User: The target is a bacterial TNase-like domain-containing protein.

Target sequence: MRIFFMSHRVIACILALAAGPLAALHTPQADAREISSYARVNDDGTLKIDGYTIRLSGIHIPDTERTCQTYRVPPVCGPRAALALKFKIDGFVRCEILSRNADRSLNGWCRVGAGHFDEGEDLAAYLLRQGWAVALPDASVEYQTLEKIARSRGVGVWGYPVDRIVRP

Starting minibinder: NFLLKFIDEVLEQLKEKKNEPKYRKIIDLLLEAIEEKKDVSEDALFKIHKEAKSEGFSDDELEKLENVMIDIYMAYKEEQ

In silico complex, binder last:
């Protein structure tokens, strides 16, 4: 179930790099290119990699401005999604860049633990499984299914009374 | 004291597994960080998370531990 339309595109991109200019492998561009480097996690759940701000494609990560004011069980706050990413990321992240936003941020499919024989773990899927993100309306069936499962299990944002979750 | 009450409630959820040696070790590290060191920074929690990996926690166990640590960190940050 880990093989997706994006998996086929990643494989094709790797094969196509044999014909590309050598210098382009280390210089980010605004087209569909892979970036693989250390990442910092911003409080809004975007990644900072090689001077670019990368948004995880297909999901919405709740705002970090929410207040956790109860002492019984903390309500889910936007910062929890960002913190979950910080636990999952051991500094090195591989992203396939899918598109560019008007504010110059990039949309990417990002993974940790990817190697020559391992596609790694999809960070967006991880957030959906944990209930720290919601799937966008145009997201893959896999992402929408992961959100539904997290919701039915009451994990993450789905396990607490919370402020309204805003979907773009 | 609010922080301590909340942390006690979260750790009580973990006590059902305290007889398993790897869980007891991680619970003791969390309690030490909270009560003795007074250090529940991201760095401190990441070190405990790494220790849990080395103790052979499964991916499912690690994801549950991450949720507990997120709750502890957010409660600690609220007290600041």
């Amino acid at each position: 179930m880990r093989i997706f339309f994006m998996s086929h595109r990643v494989i094709a991109c790797i094969l196509a790099l044999a014909a590309g200019p050598l210098a382009a492998l280390h210089t980010p561009q605004a087209d569909a290119r892979e970036i693989s480097s250390y990442a910092r996690v911003n409080d809004d759940g975007t990644l900072k990699i090689d001077g670019y701000t990368i948004r995880l494609s297909g999901i919405h990560i709740p705002d970090t401005e929410r207040t956790c004011q109860t002492y019984r069980v903390p309500p889910v706050c936007g910062p929890r999604a960002a913190l979950a990413l910080k636990f999952k990321i051991d500094g090195f992240v591989r992203c396939e860049i899918l598109s560019r936003n008007a504010d110059r941020s990039l949309n990417g499919w990002c993974r940790v633990g990817a190697g020559h024989f391992d596609e790694g773990e999809d960070l967006a899927a991880y957030l959906l499984r944990q209930g720290w993100a919601v799937a966008l309306p145009d997201a893959s069936v896999e992402y929408q299914t992961l959100e539904k499962i997290a919701r039915s299990r009451g994990v993450g944002v789905w396990g607490y009374p919370v402020d309204r979750i805003v979907r773009p | 004291n609010f922080l301590l009450k909340f942390i006690d409630e979260v750790l009580e959820q973990l006590k059902e597994k305290k007889n398993e040696p790897k869980y007891r070790k991680i619970i003791d590290l969390l309690l030490e960080a909270i009560e003795e060191k007074k250090d529940v920074s991201e760095d401190a929690l990441f070190k405990i998370h790494k220790e849990a990996k080395s103790e052979g926690f499964s991916d499912d166990e690690l994801e549950k531990l991450e949720n507990v640590m997120i709750d502890i960190y957010m409660a600690y940050k609220e007290e600041q």

Reply: All the structures and outcomes here are a model's predictions, plausible but untested by experiment.

User: What happens with binder Glu42 to Tyr and Asp71 to Gly?

Reply: The pair is predicted to impair binding. Neither the starting design nor this mutant is placed reliably on the target, so contacts cannot explain the difference. The starting design remains the incumbent.

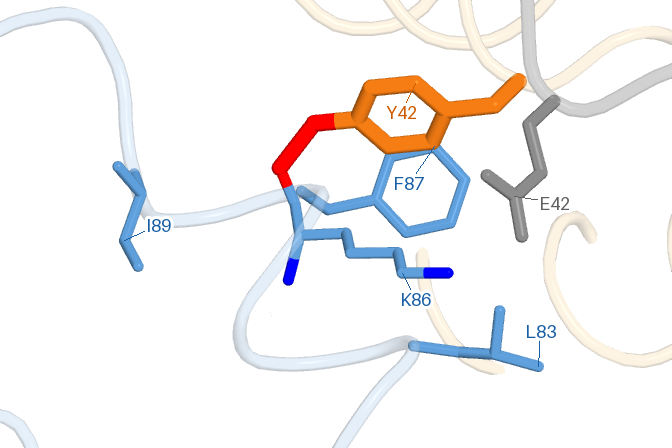
Binder Glu42 to Tyr, with target Leu83, Lys86 and Phe87; in close-ups, old side chains are gray, new ones orange and target residues blue. Each close-up shows one of several predicted models, with close polar atoms joined by dashes; only those that persist from model to model count as bonds in the text.

User: How about Asn19 to Lys with Glu42 to Lys?

Reply: This mutant comes out behind in the prediction and is set aside. It adds positive charge to a binder loop and to helix 3, but its position on the target is too uncertain to suggest a reason.

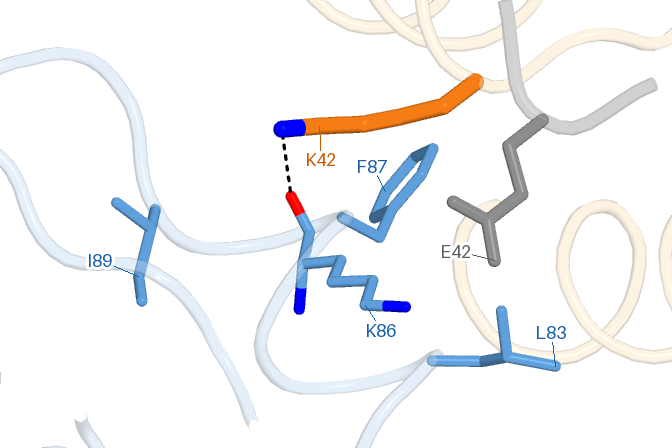
Binder Glu42 to Lys, with target Leu83, Lys86 and Phe87.

User: And Phe46 to Tyr with Glu78 to Tyr?

Reply: Together they are predicted to diminish binding, so the incumbent stays. With tyrosines added to helices 3 and 4, there is still no dependable interface to interpret.

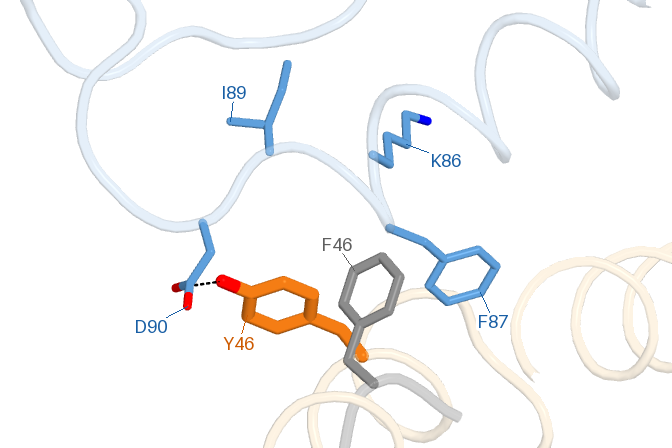
Binder Phe46 to Tyr, with target Lys86, Phe87, Ile89 and Asp90.

User: What do Asp59 to Lys and Ile70 to Val do?

Reply: They are predicted to boost binding greatly, and this mutant becomes the incumbent. A well-defined complex now emerges, with both replacements on binder helix 4. Lys59 forms a salt bridge with target Glu121, which an aspartate would probably repel, though it also lies near the positive target Arg129. Val70 nestles among target Arg80, Leu83, Ala84, Phe87 and Trp132. This mostly greasy pocket may suit valine's smaller size, but either replacement could account for the gain.

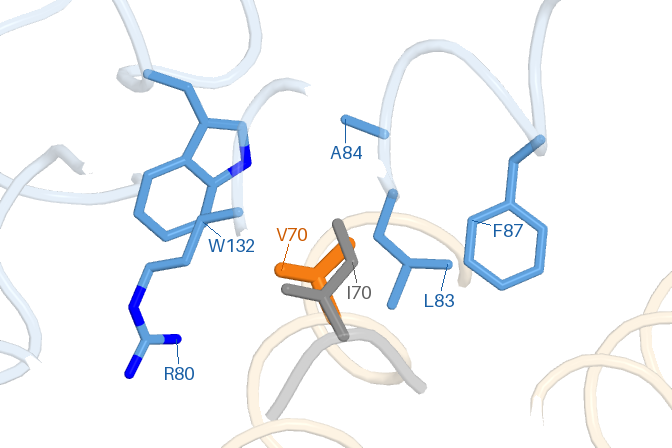
Binder Ile70 to Val, with target Arg80, Leu83, Ala84, Phe87 and Trp132.

User: From there, what about Glu36 to Val, Asn67 to Leu and Met74 to Phe?

Reply: The trio is predicted to improve binding, and all three carry forward into a new incumbent. On helix 4, Leu67 gives up asparagine's hydrogen bonds to target Gln130, but rests against that residue and reaches Val155. Phe74 keeps methionine's contacts with target Pro79 and Arg80 and adds Leu83, while binder Lys59 settles against target Glu121. Position 36, on helix 2, has no lasting target contact before or after. Broader nonpolar contact plausibly helps, though the credit cannot be divided.

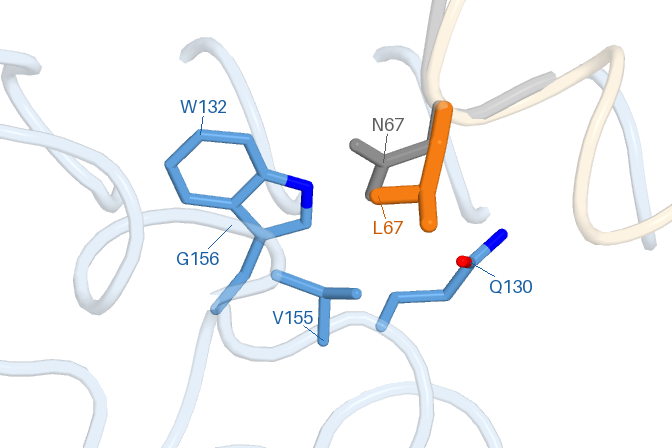
Binder Asn67 to Leu, with target Gln130, Trp132 and Val155.

User: What if His49 goes to Phe and Phe74 to Met?

Reply: That mutant comes out far behind in the prediction and is dropped. In the incumbent, His49 on helix 3 leans on target Phe87, and Phe74 covers target Pro79, Arg80 and Leu83. Now the binder has no reliable placement at all. An earlier incumbent docked with Met74, which casts some suspicion on the bulkier, nonpolar Phe49.

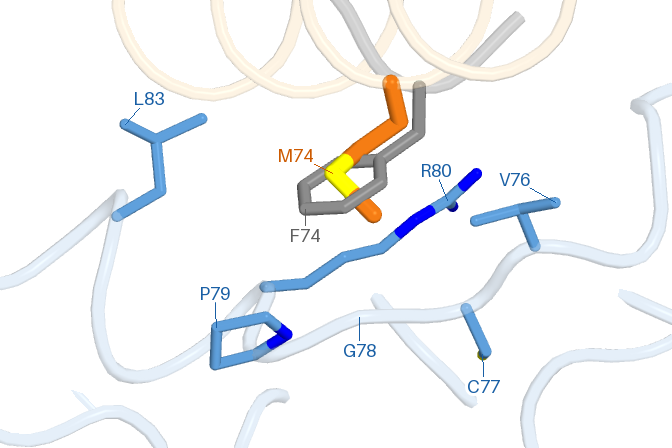
Binder Phe74 to Met, with target Pro79, Arg80 and Leu83.

User: How do Glu42 to Tyr and Leu67 to Asn fare?

Reply: They are predicted to impair binding, leaving the incumbent in place. Tyr42 lies against target Leu83, Lys86 and Phe87, but loses glutamate's salt bridge to Lys86. Binder Phe46 no longer touches those same residues, so the tyrosine may be displacing it. Asn67 regains its hydrogen bonds to target Gln130 and lets go of Val155. The restored bonds do not appear to offset the losses.

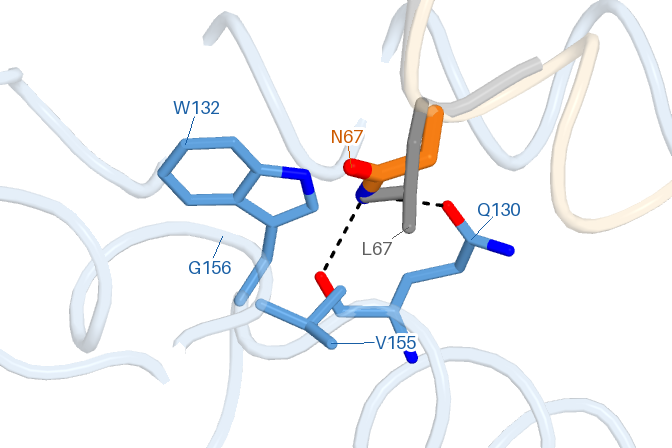
Binder Leu67 to Asn, with target Gln130, Trp132 and Val155.

User: What about Val70 to Thr, Phe74 to Met and Glu78 to Thr?

Reply: These are predicted to diminish binding sharply, and none is kept. Thr70 retains target Arg80 and Leu83 but loses Ala84, Phe87 and Trp132. Threonine resembles valine in shape, so its hydroxyl may be unwelcome in the pocket. Met74 also loses target Leu83, and binder Lys59 sits less snugly on target Glu121. New contacts, including Thr78 with target Pro74 and a salt bridge from binder Asp71 to target Arg80, seem not to compensate.

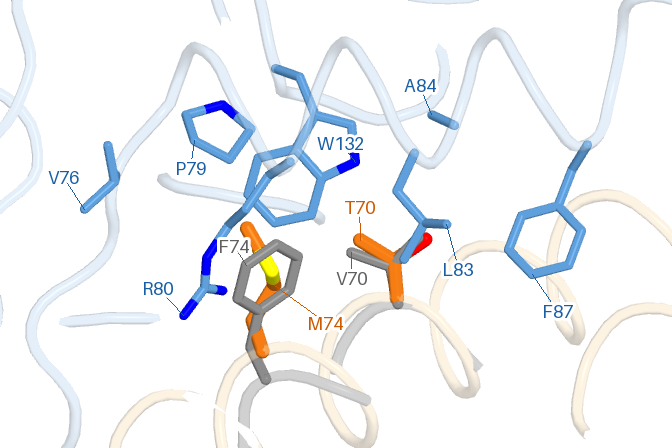
Binder Val70 to Thr and Phe74 to Met, with target Arg80, Leu83, Phe87 and Trp132.

User: Suppose Phe46 goes to Met, Lys59 to Arg and Phe74 to Leu?

Reply: The mutant falls far behind in the prediction, and the incumbent holds. Met46 keeps target Lys86 and Phe87 but loses Leu83, while Leu74 touches only target Arg80. Arg59 preserves the salt bridge to target Glu121, yet now approaches the positive Lys88 as well as Arg129. Losing both aromatic rings from target Leu83 could be costly, as could the added repulsion.

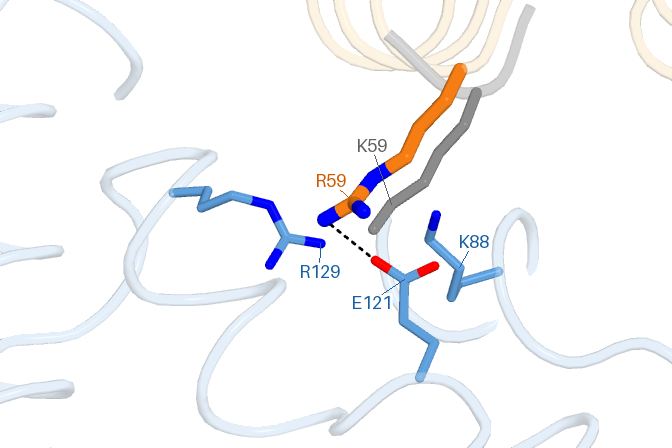
Binder Lys59 to Arg, with target Lys88, Glu121 and Arg129.

User: And Glu42 to Pro with Leu45 to Asp?

Reply: The pair is predicted to impair binding severely and is discarded. In the incumbent, Glu42 meets target Leu83 and Lys86, and Leu45 touches target Phe87. The mutant has no trustworthy docked position. Proline may distort helix 3 and cannot form the salt bridge, while aspartate puts a charge where a hydrophobic side chain met an aromatic ring.

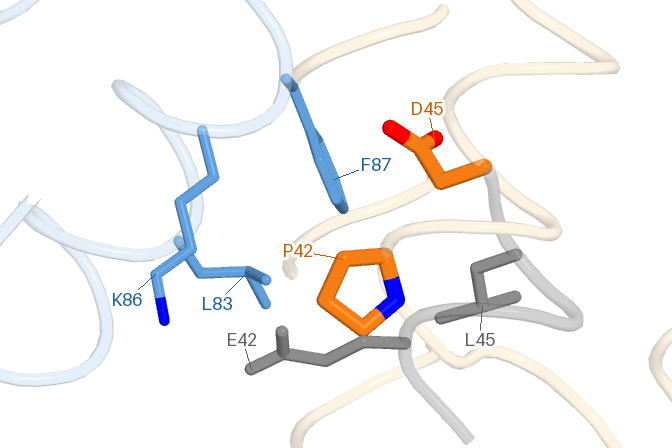
Binder Glu42 to Pro and Leu45 to Asp, with target Leu83, Lys86 and Phe87.

User: What comes of Tyr73 to Lys with Phe74 to Met?

Reply: This mutant comes out a long way behind in the prediction, so neither replacement stays. Both positions keep their target partners: Leu83 for Lys73, and Pro79, Arg80 and Leu83 for Met74. However, the binder shifts. Its Phe46 leaves target Leu83, while its Leu67 and Glu78 pick up target Trp132 and Pro74, respectively. Flexible chains may seat helix 4 less well than rings do, though the contacts explain little of so large a drop.

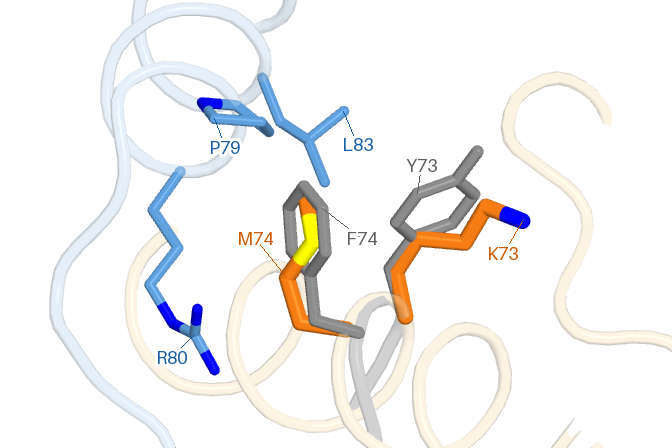
Binder Tyr73 to Lys and Phe74 to Met, with target Pro79, Arg80 and Leu83 and the old binder overlaid on the new pose.

User: How about Phe6 to Leu, Lys53 to Gln and Met69 to Phe?

Reply: Predicted binding is about the same, and the incumbent stays. Position 6, on helix 1, loses its contact with target Arg72, and position 53, on helix 3, loses its salt bridge to target Asp90. Phe69 touches target Phe87, as methionine did. The lost contacts look dispensable, unless the new ring is making up for them.

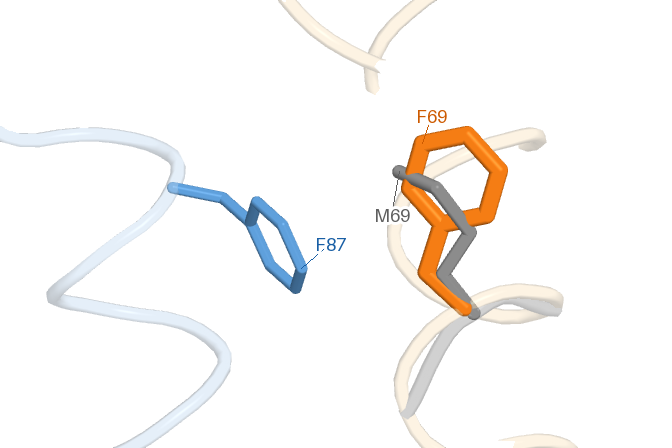
Binder Met69 to Phe, with target Phe87.

User: What about Glu9 to Gln, Leu67 to Ala and Glu78 to Met?

Reply: They leave predicted binding essentially level and are not adopted. Position 9 has no consistent target contact either way. The short Ala67 only grazes target Gln130 and loses Val155, while Met78 reaches target Tyr71 and Val73, where glutamate had no steady partner. Either leucine matters little at 67, or the gain at 78 balances its loss.

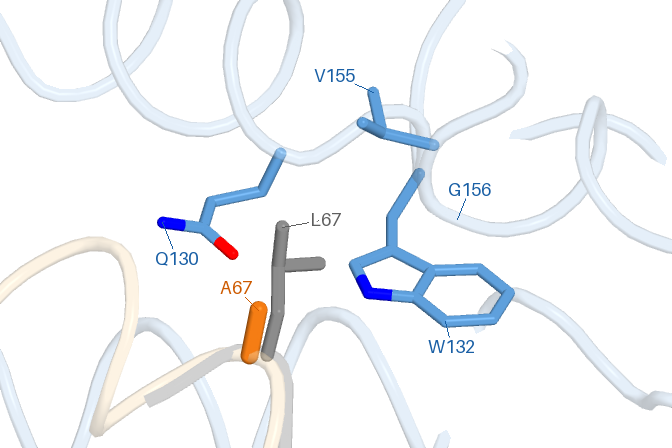
Binder Leu67 to Ala, with target Gln130, Trp132 and Val155.

User: And Glu42 to Gln, Tyr73 to Phe and Glu78 to Gln?

Reply: The mutant roughly ties the incumbent in the prediction and does not replace it. Gln42 stays against target Leu83 without the salt bridge to Lys86. Phe73 keeps tyrosine's contact with target Leu83, and Gln78 picks up target Val73. This suggests that neither the charge at 42 nor the hydroxyl at 73 is essential.

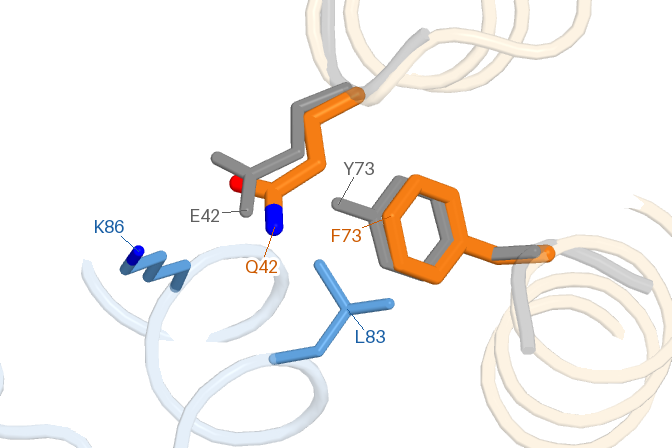
Binder Glu42 to Gln and Tyr73 to Phe, with target Leu83 and Lys86.

User: What do Glu42 to Leu and Phe74 to Ala do?

Reply: They are predicted to diminish binding greatly and are not kept. Leu42 loses the salt bridge and merely brushes target Leu83. Ala74 keeps only target Arg80, and binder Phe46 also slips off target Leu83, although binder Asp71 gains a salt bridge to target Arg80. Since Gln42 was tolerated without a salt bridge, uncovering target Leu83 and Pro79 seems the likelier cause.

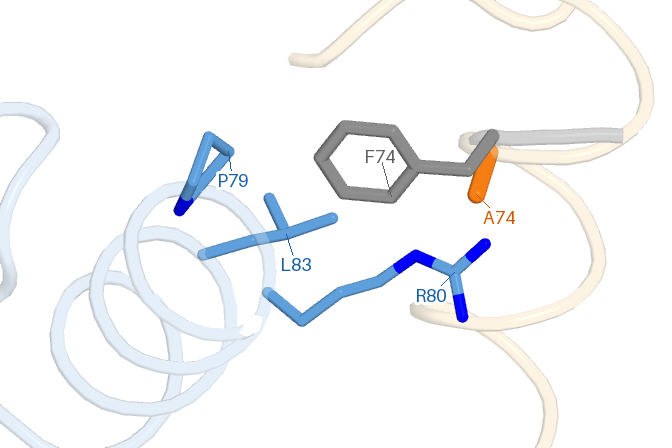
Binder Phe74 to Ala, with target Pro79, Arg80 and Leu83.

User: Which design is best overall, and what does this target want?

Reply: The best carries Glu36 to Val, Asp59 to Lys, Asn67 to Leu, Ile70 to Val and Met74 to Phe. It comes out far ahead of the start in the prediction, with a confidently modelled interface.

Final minibinder: NFLLKFIDEVLEQLKEKKNEPKYRKIIDLLLEAIEVKKDVSEDALFKIHKEAKSEGFSKDELEKLELVMVDIYFAYKEEQ

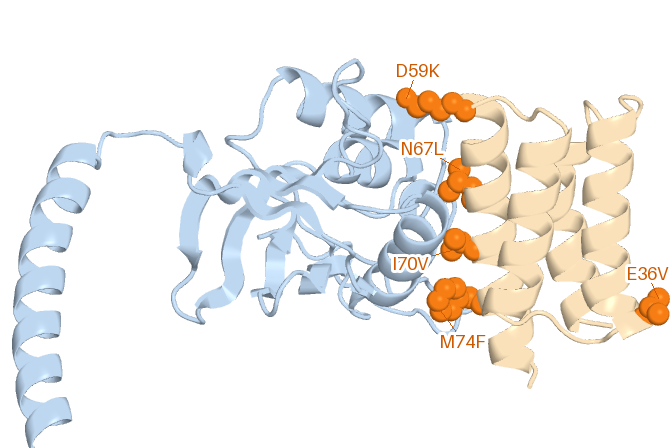
The final complex, with the target pale blue, the binder pale orange and side chains that differ from the start as orange spheres.

The predictions favor hydrophobic coverage of target Leu83 and Phe87 by binder helices 3 and 4. That means a compact, nonpolar valine at 70, aromatic rings at 46, 73 and 74, and Leu45, His49 and Met69 around target Phe87. Every mutant that gives up Phe74 falls far behind, though always with other replacements alongside it.

Around this core, the favored design pairs binder Lys59 with target Glu121, and binder Glu63 with target Lys88 and Arg129. Binder Glu66 and Asp71 hydrogen-bond to target Tyr126 and Tyr160, respectively. Glutamate or glutamine appears to suit position 42, and leucine or alanine position 67, while 6, 53 and 78 look forgiving.

Although no replacement appears alone, the predictions argue against polar side chains at 45 and 70, proline or tyrosine at 42, lysine at 73, and smaller residues at 74 or anywhere else that would leave target Leu83 exposed.